A bacteriophage protein from Salmonella enterica, possibly one domain of it, is the target: MKGVDFSRMTPEKMGELIAAATRQLEVMNESGYSKDAMKKDLLPAMQRMKQARHELQTAVDQMIDKTADLERRMEQMEKALDTILSQDADNG
The starting binder, a minibinder of 85 residues: MVLLFFKILEKMLEKTADEIKKNPGSKKLKKKAEELLDDTDDILRDPNRFLDSDDSSSSSSSEEVSSFLRRLRRFMRRVFRRFLQ

Modelled complex:
């Protein structure tokens, strides 16, 4: 990370960034900024965001898989315990 | 400013992935990650398609630019709203 500290970004600062980005988009549209130039400038950034999103999706999928596996193991243990306790209870 | 927003979003995605790897049992982090994935799904699944799709749907280049900019602004507001919450 080259010094951008995301955790220190306040809601006010982020609102200012969005307002400035919105005005920049309006100025680009009014000045006839080429759509091809916009796409050429934005594509590498969007590809990097796509890769970062892919890594996040992978981390979430792995978390879900681990949780599902743990839940299955707990269910197997609960069934085994119920069987044992039912045999011991006799008539409760 | 648009590129800055995209860089911030890239870092937010990376940080969230790192946090999940460090705390994989956190339901709060899972919910945060799923919301971020949902907000970015339609646009980042195929950036080339997002950037190019309005070209093929419009015969006017000025309308194509306006439509592209509206979609991009909507995307930024969607992600930013979640960031503020």
């Amino acid at each position: 990370m080259k010094g951008v500290d995301f955790s220190r970004m306040t809601p006010e600062k982020m609102g200012e960034l969005i307002a400035a980005a919105t005005r920049q988009l309006e100025v680009m549209n009014e000045s006839g900024y080429s759509k091809d130039a916009m796409k050429k400038d934005l594509l590498p950034a969007m590809q990097r965001m796509k890769q970062a999103r892919h890594e996040l999706q992978t981390a979430v999928d792995q978390m879900i898989d681990k949780t599902a596996d743990l839940e299955r193991r707990m269910e197997q243990m609960e069934k085994a315990l119920d069987t044992i306790l039912s045999q011991d209870a006799d008539n409760g | 400013m648009v590129l800055l927003f995209f860089k911030i979003l890239e870092k937010m995605l990376e940080k969230t992935a790192d946090e999940i790897k460090k705390n994989p049992g956190s339901k709060k982090l899972k919910k945060k990650a799923e919301e971020l994935l949902d907000d970015t799904d339609d646009i980042l699944r195929d950036p080339n398609r997002f950037l190019d799709s309005d070209d093929s749907s419009s015969s006017s280049s000025s309308e194509e630019v306006s439509s592209f900019l509206r979609r991009l602004r909507r995307f930024m507001r969607r992600v930013f709203r979640r960031f503020l919450q």

Every structure and every outcome described here was computed: better and worse refer to predicted interface quality, and no experiment stands behind them.

## Trial 1: Ala33 to Met and Phe50 to Trp

The parent, meaning the best design so far, was at this point the starting design. Upon changing Ala33 to Met and Phe50 to Trp, both in helix 2, the complex with the target was predicted to form far less readily, so the parent stayed. In the parent, Ala33 rested against the target's Leu56, and Phe50 against the target's Met46. With both edits in place the model gave no settled position for the binder, so the new side chains cannot be compared with the old. Both are larger than what they replaced, and crowding is a possible cause, but the pair cannot be separated.

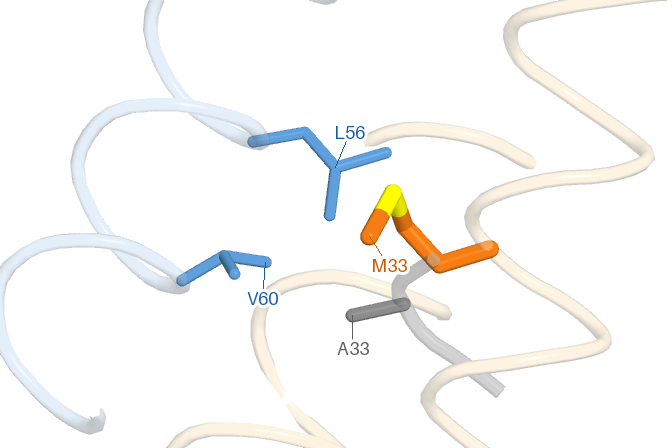
Close-up of Ala33 to Met, with the old side chain in gray, the new one in orange, and the target's Leu56 and Val60 in blue. Throughout, dashed lines are the polar contacts of just the one model drawn; the description keeps to bonds found in a majority of the models.

## Trial 2: Glu14 to Met and Leu37 to Tyr

The variant with Glu14 to Met in helix 1 and Leu37 to Tyr in helix 2 had lower predicted affinity for the target than the parent, and was dropped. Glu14 had only grazed the target's Ala52, while Met14 settled against Ala52 and Glu55. Leu37 had touched the target's Arg53, Leu56 and Gln57. Tyr37 kept Arg53 and Gln57, along with the hydrogen bond from its backbone to Arg53, but lost Leu56. Tyrosine's polar hydroxyl may suit this greasy spot less well than leucine, though the two edits came together.

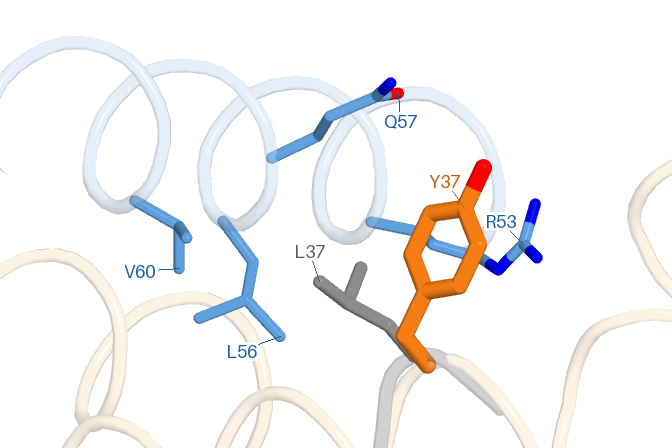
Close-up of Leu37 to Tyr, with the target's Arg53, Leu56, Gln57 and Val60 drawn.

## Trial 3: Lys11 to Tyr and Leu51 to Val

Once Lys11 to Tyr and Leu51 to Val were in the sequence, affinity was predicted to be higher, and both edits were carried forward. Lys11, in helix 1, had made no steady contact with the target. Tyr11 lay against the target's Phe6, Met9 and Met14, a hydrophobic group that an aromatic ring plausibly suits better than a charged lysine. In helix 2, Leu51 had touched the target's Lys39, Leu42, Leu43 and Met46, whereas Val51 kept only Leu43. Elsewhere, the binder's Leu4 picked up the target's Ala20 and Ala21. The gain belongs to the pair, since neither edit was tried alone.

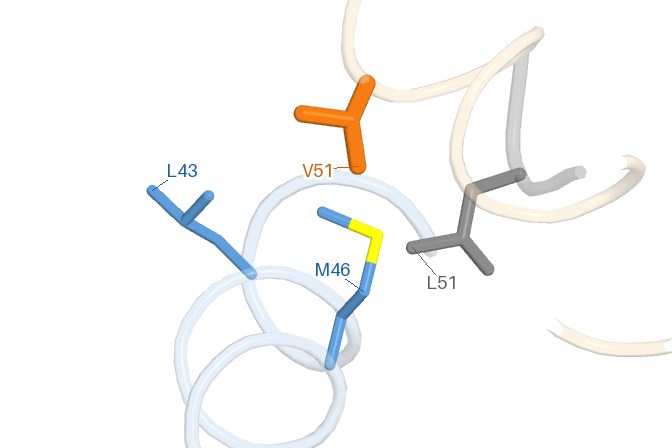
Close-up of Leu51 to Val, with the old binder laid onto the new pose and the target's Leu43 and Met46 drawn.

## Trial 4: Ala33 to Gly, Asn48 to Gln, Ser62 to Glu and Met76 to Phe

Upon changing Ala33 to Gly, Asn48 to Gln, Ser62 to Glu and Met76 to Phe, the complex was predicted to form more readily than with the parent. All four edits were kept. Gly33 only grazed the target's Leu56 and Val60. Gln48, in helix 2, lay against the target's Met46 and gained a hydrogen bond to Lys50. Residue 62, in helix 3, had no steady contact before or after. Met76, also in helix 3, had touched the target's Ile18, Ala21, Thr22 and Leu25, and Phe76 touched none of them. Instead, the binder's Phe5 moved onto Ala21, Thr22 and Leu25, so that patch stayed covered by a different side chain. Which edit mattered most is unknown.

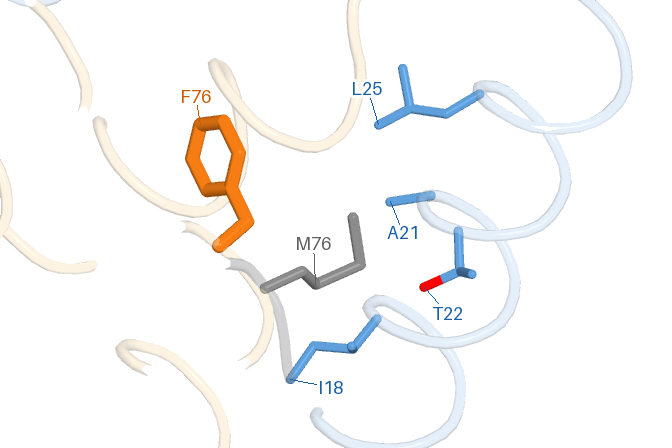
Close-up of Met76 to Phe, with the target's Ile18, Ala21, Thr22 and Leu25 drawn.

## Trial 5: Phe50 to Asp and Glu64 to Pro

The variant with Phe50 to Asp and Glu64 to Pro was predicted to have far lower affinity than the parent, which stayed in place. Phe50 had by now spread over the target's Lys35, Met38, Lys39 and Leu42, and Asp50 held none of them. Glu64, in helix 3, had formed a salt bridge with the target's Lys35, which uncharged proline could not replace. The likely reason is the joint loss of a broad hydrophobic contact and a charge pair, and the trial does not say which cost more.

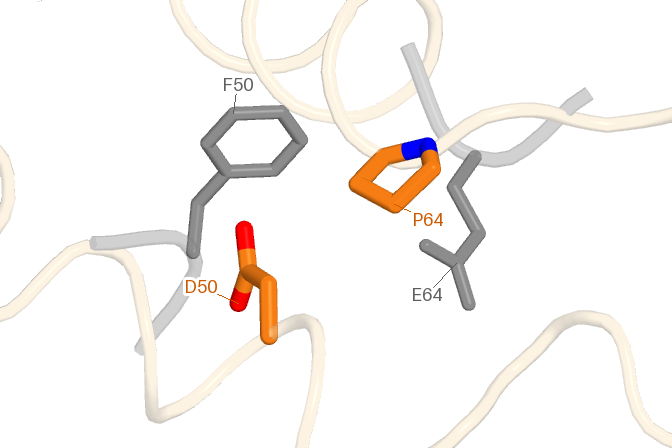
Close-up of Phe50 to Asp and Glu64 to Pro, with the old binder laid onto the new pose and no target residue close enough to be drawn.

## Trial 6: Leu4 to Ala and Tyr11 to Glu

Once Leu4 to Ala and Tyr11 to Glu were in the sequence, affinity was expected to be much lower, and neither edit was kept. Leu4, at the start of helix 1, had sat against the target's Ala20, Ala21 and Gln24, with a backbone hydrogen bond to Gln24. Ala4 only brushed Leu17. Tyr11 had covered the target's Phe6, Met9 and Met14, while Glu11 merely came near Val4. The binder's Met1 shifted onto Ala20 and Ala21 but gave up its own backbone hydrogen bond to the target's Asp41. A small side chain and a charged one probably could not fill these two hydrophobic sites.

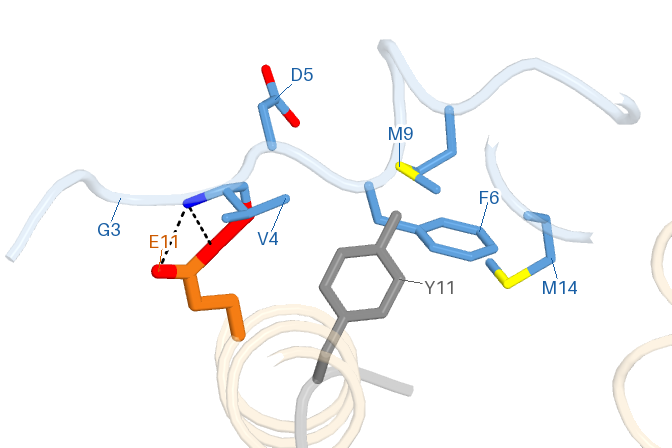
Close-up of Tyr11 to Glu, with the target's Gly3, Val4, Asp5, Phe6, Met9 and Met14 drawn.

## Trial 7: Asn23 to Tyr and Leu29 to Asn

Upon changing Asn23 to Tyr, in the loop after helix 1, and Leu29 to Asn, in helix 2, the complex was predicted to form less readily, and the parent was retained. Both original residues had only grazed the target's Met63, and both replacements lost even that. Meanwhile the binder's Leu37 and Thr40 gained hydrogen bonds to the target's Arg53, while Met1 lost its bond to Asp41. These mixed changes do not clearly explain the result.

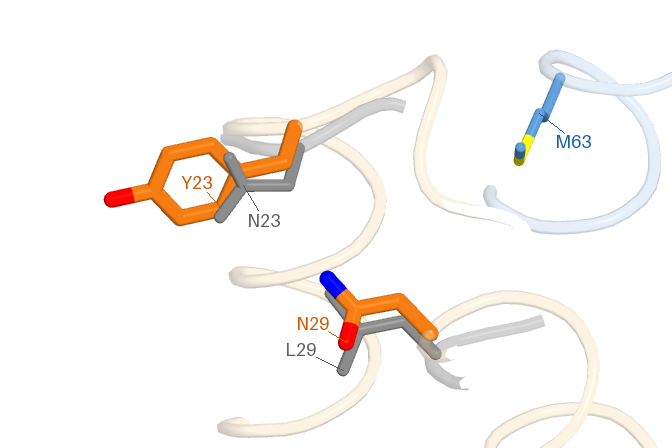
Close-up of Asn23 to Tyr and Leu29 to Asn, with the target's Met63 drawn.

## Trial 8: Leu4 to Ser, Leu9 to Met, Val65 to Leu and Phe80 to Tyr

The variant with Leu4 to Ser, Leu9 to Met, Val65 to Leu and Phe80 to Tyr had far lower predicted affinity than the parent and was set aside. Ser4 kept no steady contact where Leu4 had held the target's Ala20, Ala21 and Gln24, a loss that fits swapping a hydrophobic side chain for a small polar one. Met9 stayed on the target's Met49, just as Leu9 had. In helix 3, Val65 had touched Tyr33 and Lys35, while Leu65 turned to Met38. Tyr80 kept Phe80's contact with Ile18 and added Gly15. With four edits together, the blame cannot be assigned.

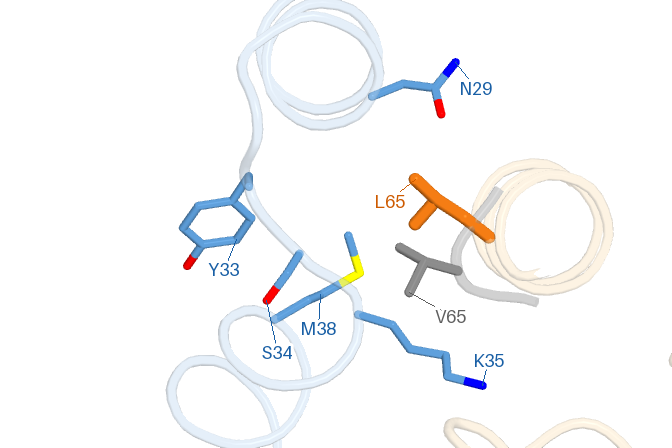
Close-up of Val65 to Leu, with the target's Asn29, Tyr33, Ser34, Lys35 and Met38 drawn.

## Trial 9: Leu4 to Asn, Phe6 to Leu, Leu36 to Phe and Leu44 to Tyr

Once Leu4 to Asn, Phe6 to Leu, Leu36 to Phe and Leu44 to Tyr were in the sequence, affinity was predicted to be far lower, so the parent stood. Four hydrophobic contacts were at stake: Leu4 on the target's Ala20, Ala21 and Gln24; Phe6 on Leu42, Ala45 and Met49; Leu36 on Leu56; and Leu44 on Met46 and Met49. The model found no reliable placement for the edited binder, so no new contacts can be read, and no single edit can be singled out.

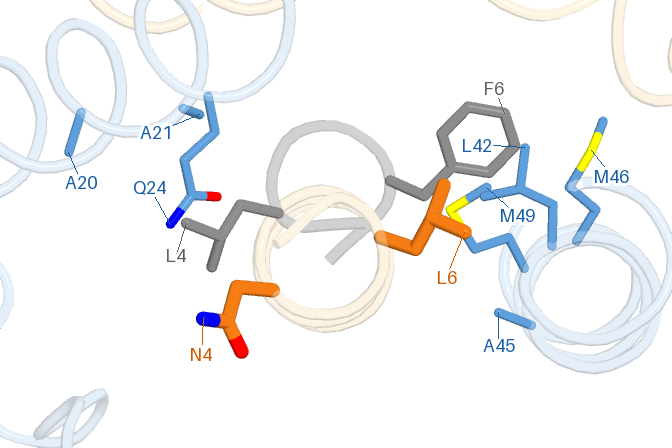
Close-up of Leu4 to Asn and Phe6 to Leu, with the target's Ala20, Ala21, Gln24, Leu42, Ala45, Met46 and Met49 drawn.

## Trial 10: Thr16 to Glu, Gly33 to Leu, Leu37 to Trp and Phe80 to Val

Upon changing Thr16 to Glu, Gly33 to Leu, Leu37 to Trp and Phe80 to Val, the complex was predicted to form far less readily than the parent's. None of the four was kept. Thr16, in helix 1, had touched the target's Leu56, and Glu16 did not, perhaps because a charge is poorly placed beside leucine. Leu33 packed against the target's Val60, which Gly33 had only grazed. Trp37 kept Arg53, Leu56 and Gln57 and even added a hydrogen bond to Gln57. Val80 held on to Ile18. Contacts gained at individual positions evidently did not rescue the whole.

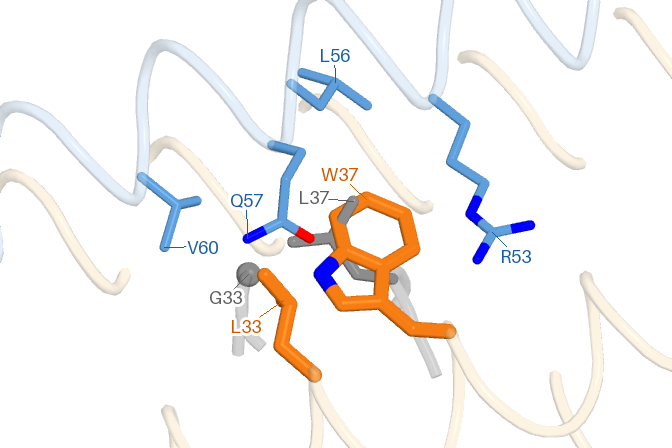
Close-up of Gly33 to Leu and Leu37 to Trp, with the target's Arg53, Leu56, Gln57 and Val60 drawn.

## Trial 11: Tyr11 to Trp, Leu37 to Phe, Gln48 to Ile and Asp54 to Glu

The variant with Tyr11 to Trp, Leu37 to Phe, Gln48 to Ile and Asp54 to Glu had predicted affinity similar to the parent's, and the parent was kept. Trp11 touched the same target residues as Tyr11: Phe6, Met9 and Met14. One aromatic ring seems able to stand in for another there. Phe37 lost Leu56 but kept Arg53 and Gln57 and gained a backbone hydrogen bond to Arg53. Ile48 stayed on Met46 without Gln48's hydrogen bond to Lys50. Glu54, in the loop before helix 3, formed a backbone hydrogen bond to Lys35.

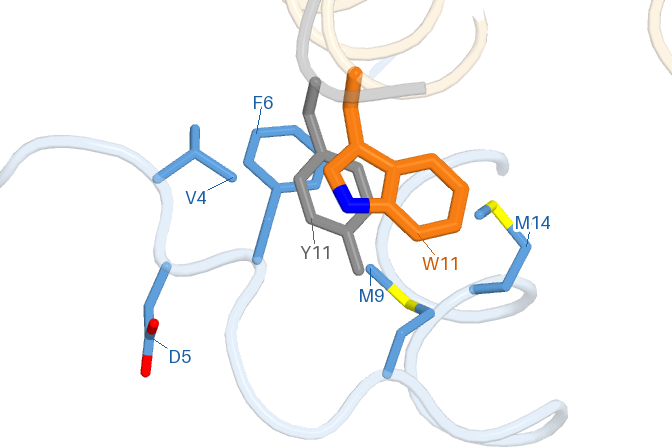
Close-up of Tyr11 to Trp, with the target's Val4, Asp5, Phe6, Met9 and Met14 drawn.

## Trial 12: Tyr11 to Leu and Phe80 to Tyr

Once Tyr11 to Leu and Phe80 to Tyr were in the sequence, affinity was predicted to be lower, and the parent kept its place. Leu11 still touched the target's Phe6 but lost Met9 and Met14, which fits a smaller side chain without an aromatic ring. Tyr80, in helix 3, stayed on the target's Ile18 and added Met14, while the binder's Leu84 let go of that same Met14. The lost contacts at position 11 are the more obvious explanation, but the two edits were not separated.

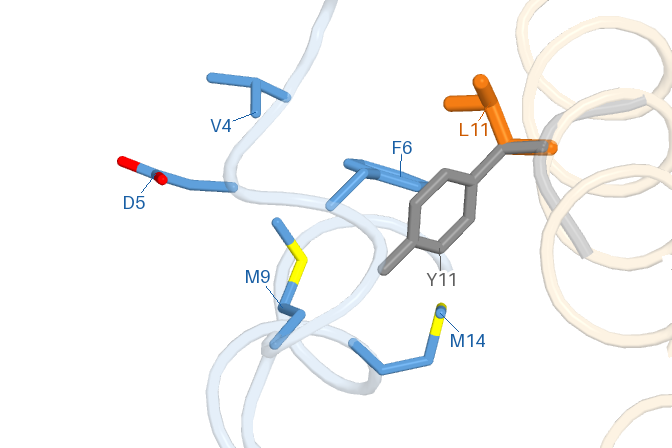
Close-up of Tyr11 to Leu, with the target's Val4, Asp5, Phe6, Met9 and Met14 drawn.

## Trial 13: Pro47 to Ala and Ser61 to Asp

Upon changing Pro47 to Ala, in helix 2, and Ser61 to Asp, early in helix 3, the complex was predicted to form more readily, and both edits joined the parent. Ala47 touched the target's Met46, as Pro47 had. Ser61 had only grazed the target's Lys35, whereas Asp61 packed against it and formed a salt bridge. That new pairing of opposite charges is a plausible source of the gain, although the proline's removal may also have helped. Gln48 lost its hydrogen bond to Lys50 along the way.

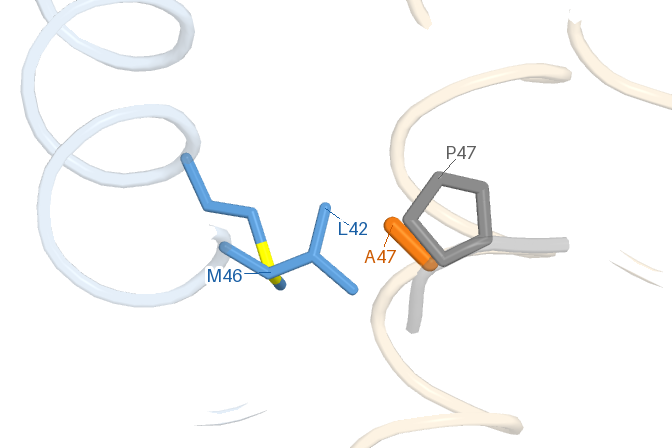
Close-up of Pro47 to Ala, with the target's Leu42 and Met46 drawn.

## Trial 14: Met1 to Pro and Lys22 to Ala

The variant with Met1 to Pro and Lys22 to Ala was predicted to have much lower affinity than the parent, which was left unchanged. Met1 had touched the target's Gln24, Met28 and Tyr33, with a backbone hydrogen bond to Asp41. Pro1 touched Leu25 and Met28 and lost that bond. Nearby, Val2 lost its backbone hydrogen bond to Gln24, and Leu3 lost Met28 and Leu42. Residue 22 had no steady contact either way, so the disturbed first residues look like the likelier cause.

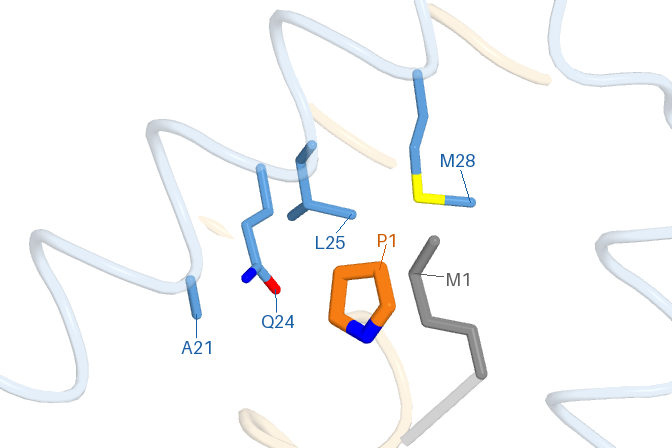
Close-up of Met1 to Pro, with the old binder laid onto the new pose and the target's Ala21, Gln24, Leu25 and Met28 drawn.

## Trial 15: Met1 to Pro and Lys7 to Leu

Once Met1 to Pro and Lys7 to Leu were in the sequence, affinity was expected to be far lower, and neither edit was adopted. Pro1 kept only Met28 of Met1's contacts, and again the backbone hydrogen bonds from residue 1 to Asp41 and from Val2 to Gln24 were gone. Lys7, in helix 1, had sat near the target's Arg48, a like charge, and Leu7 only grazed it. Removing that repulsion did not make up for whatever was lost, which may lie mostly at the binder's first residues.

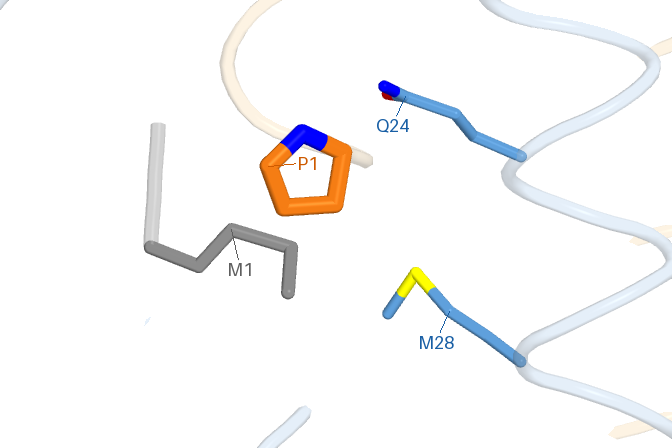
Close-up of Met1 to Pro, with the old binder laid onto the new pose and the target's Gln24 and Met28 drawn.

## Trial 16: Thr40 to Ser and Asp55 to Ser

Upon changing Thr40 to Ser, in helix 2, and Asp55 to Ser, in the loop before helix 3, the complex was predicted to form about as readily as before, and the parent was retained. Thr40 had touched the target's Met49 and Arg53. Ser40 lost Met49 but gained a hydrogen bond to Arg53. Asp55 had formed a salt bridge with Lys39 while sitting near Asp36, a like charge. Ser55 only grazed both, so an attraction and a repulsion were given up together, which may be why little changed.

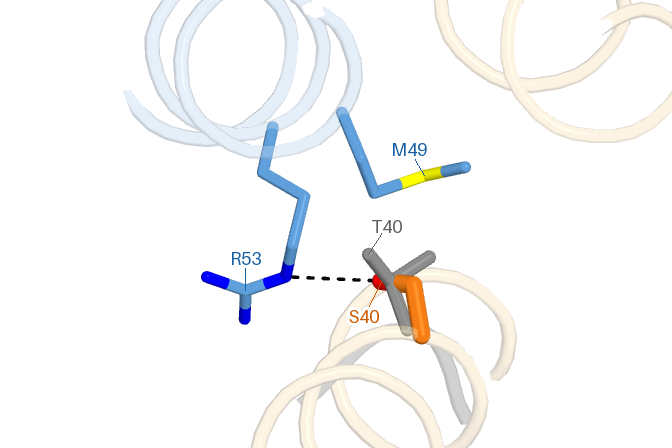
Close-up of Thr40 to Ser, with the target's Met49 and Arg53 drawn.

## Trial 17: Leu4 to Met, Leu9 to Met, Lys21 to His and Pro24 to Gln

The variant with Leu4 to Met, Leu9 to Met, Lys21 to His and Pro24 to Gln had predicted affinity close to the parent's, and the parent was not replaced. Met4 kept the target's Ala20, Ala21 and Gln24, along with the backbone hydrogen bond to Gln24, and added Val4. Met9 stayed on Met49, His21 on Ala59 and Gln24 on Lys66. At positions 4 and 9, one sizeable hydrophobic side chain seems to have replaced another without much consequence.

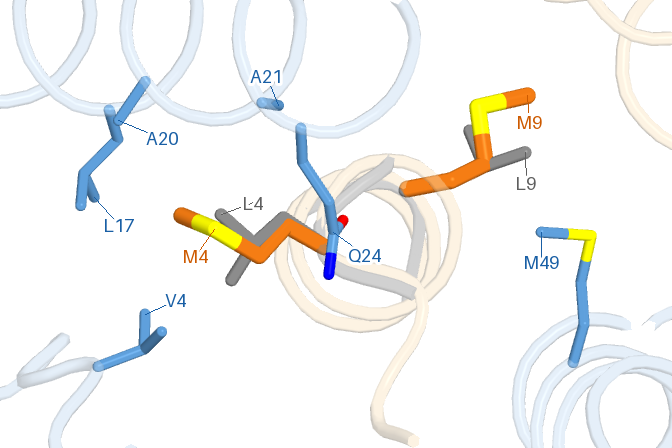
Close-up of Leu4 to Met and Leu9 to Met, with the target's Val4, Leu17, Ala20, Ala21, Gln24 and Met49 drawn.

## Trial 18: Lys27 to Asn, Asp61 to Tyr, Leu69 to Asp and Phe80 to Ile

Once Lys27 to Asn, Asp61 to Tyr, Leu69 to Asp and Phe80 to Ile were in the sequence, affinity was predicted to be far lower, and the parent remained. Leu69, in helix 3, had packed against the target's Met28 and Asn29, and Asp69 barely reached Leu25 and Asn29. Tyr61 stayed on Lys35 with a hydrogen bond to its backbone but gave up Asp61's salt bridge. Ile80 kept Ile18 and added Met14, and residue 27 had no steady contact at any point. A charge replacing a hydrophobic side chain at 69 is a likely contributor, not a proven one.

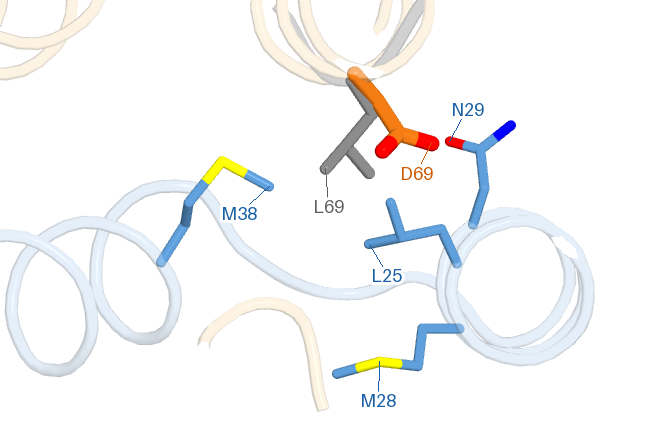
Close-up of Leu69 to Asp, with the target's Leu25, Met28, Asn29 and Met38 drawn.

## Trial 19: Val2 to Pro and Thr40 to Ser

Upon changing Val2 to Pro and Thr40 to Ser, the complex was predicted to form about as readily as the parent's, and the parent was not replaced. Pro2 kept the backbone hydrogen bond to the target's Gln24. Ser40 again exchanged Met49 for a hydrogen bond to Arg53. Leu13, in helix 1, lost Met49 and Leu56, while Leu37 gained a backbone hydrogen bond to Arg53. These gains and losses may roughly cancel.

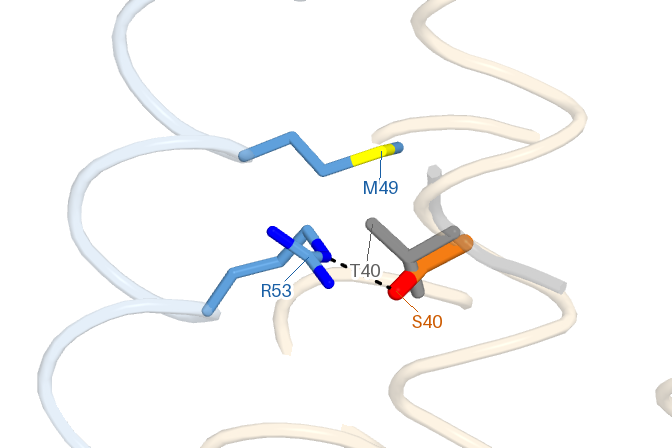
Close-up of Thr40 to Ser, with the target's Met49 and Arg53 drawn.

## The final design

The overall best was the design from trial 13, predicted to be far better than the start. It carries Tyr11, Gly33, Ala47, Gln48, Val51, Asp61, Glu62 and Phe76.

The final binder: MVLLFFKILEYMLEKTADEIKKNPGSKKLKKKGEELLDDTDDILRDAQRFVDSDDSSSSSDEEEVSSFLRRLRRFFRRVFRRFLQ

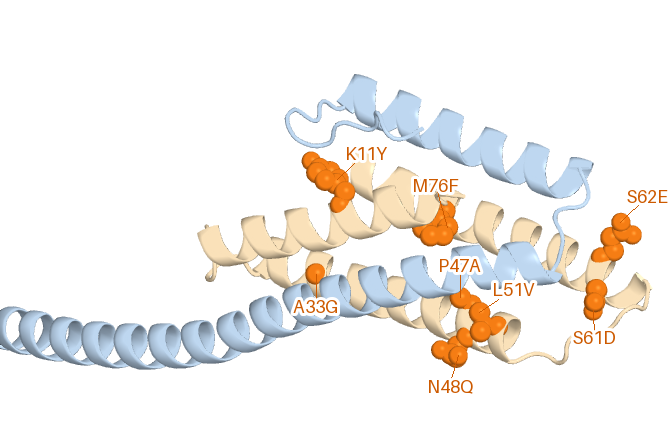
The whole final complex, with the target in pale blue, the binder in pale orange, and the side chains that differ from the start as orange spheres.

## What this target wants from a binder

The predictions favor a hydrophobic face on the binder's helix 1. Position 4 calls for a sizeable hydrophobic side chain against the target's Ala20, Ala21 and Gln24: Met held level with Leu, while Ala, Ser and Asn appeared only in variants that fared far worse. Position 11 favors an aromatic ring over Phe6, Met9 and Met14. Tyr and Trp did about equally well, and variants with Leu or Glu did worse. At position 9, Leu and Met both sat on Met49.

In helix 2, position 33 favors a very small residue beside Leu56 and Val60, since both variants with a bulky side chain there fell far behind. Phe50 covers a broad patch around Met38 and Leu42, and the variants with Trp or Asp fared badly. Position 37 is less clear: Phe was tolerated, while Tyr and Trp came in weaker variants. Thr and Ser look interchangeable at position 40.

In helix 3, a hydrophobic residue at 69 suits Met28, and an acid there is best avoided. Position 80 remains open, because every edit to it came with others.

Charge matters around the target's Lys35, where Asp61 and Glu64 both form salt bridges. Acids fit there, and also at position 41, facing Arg53. They look out of place on the hydrophobic patches.

Finally, the binder's first residues deserve care. Pro at position 1 came with large predicted losses twice, whereas Pro at position 2 did no visible harm. Most of these edits were tried in company, so each lesson is a lean in the predictions, not a rule.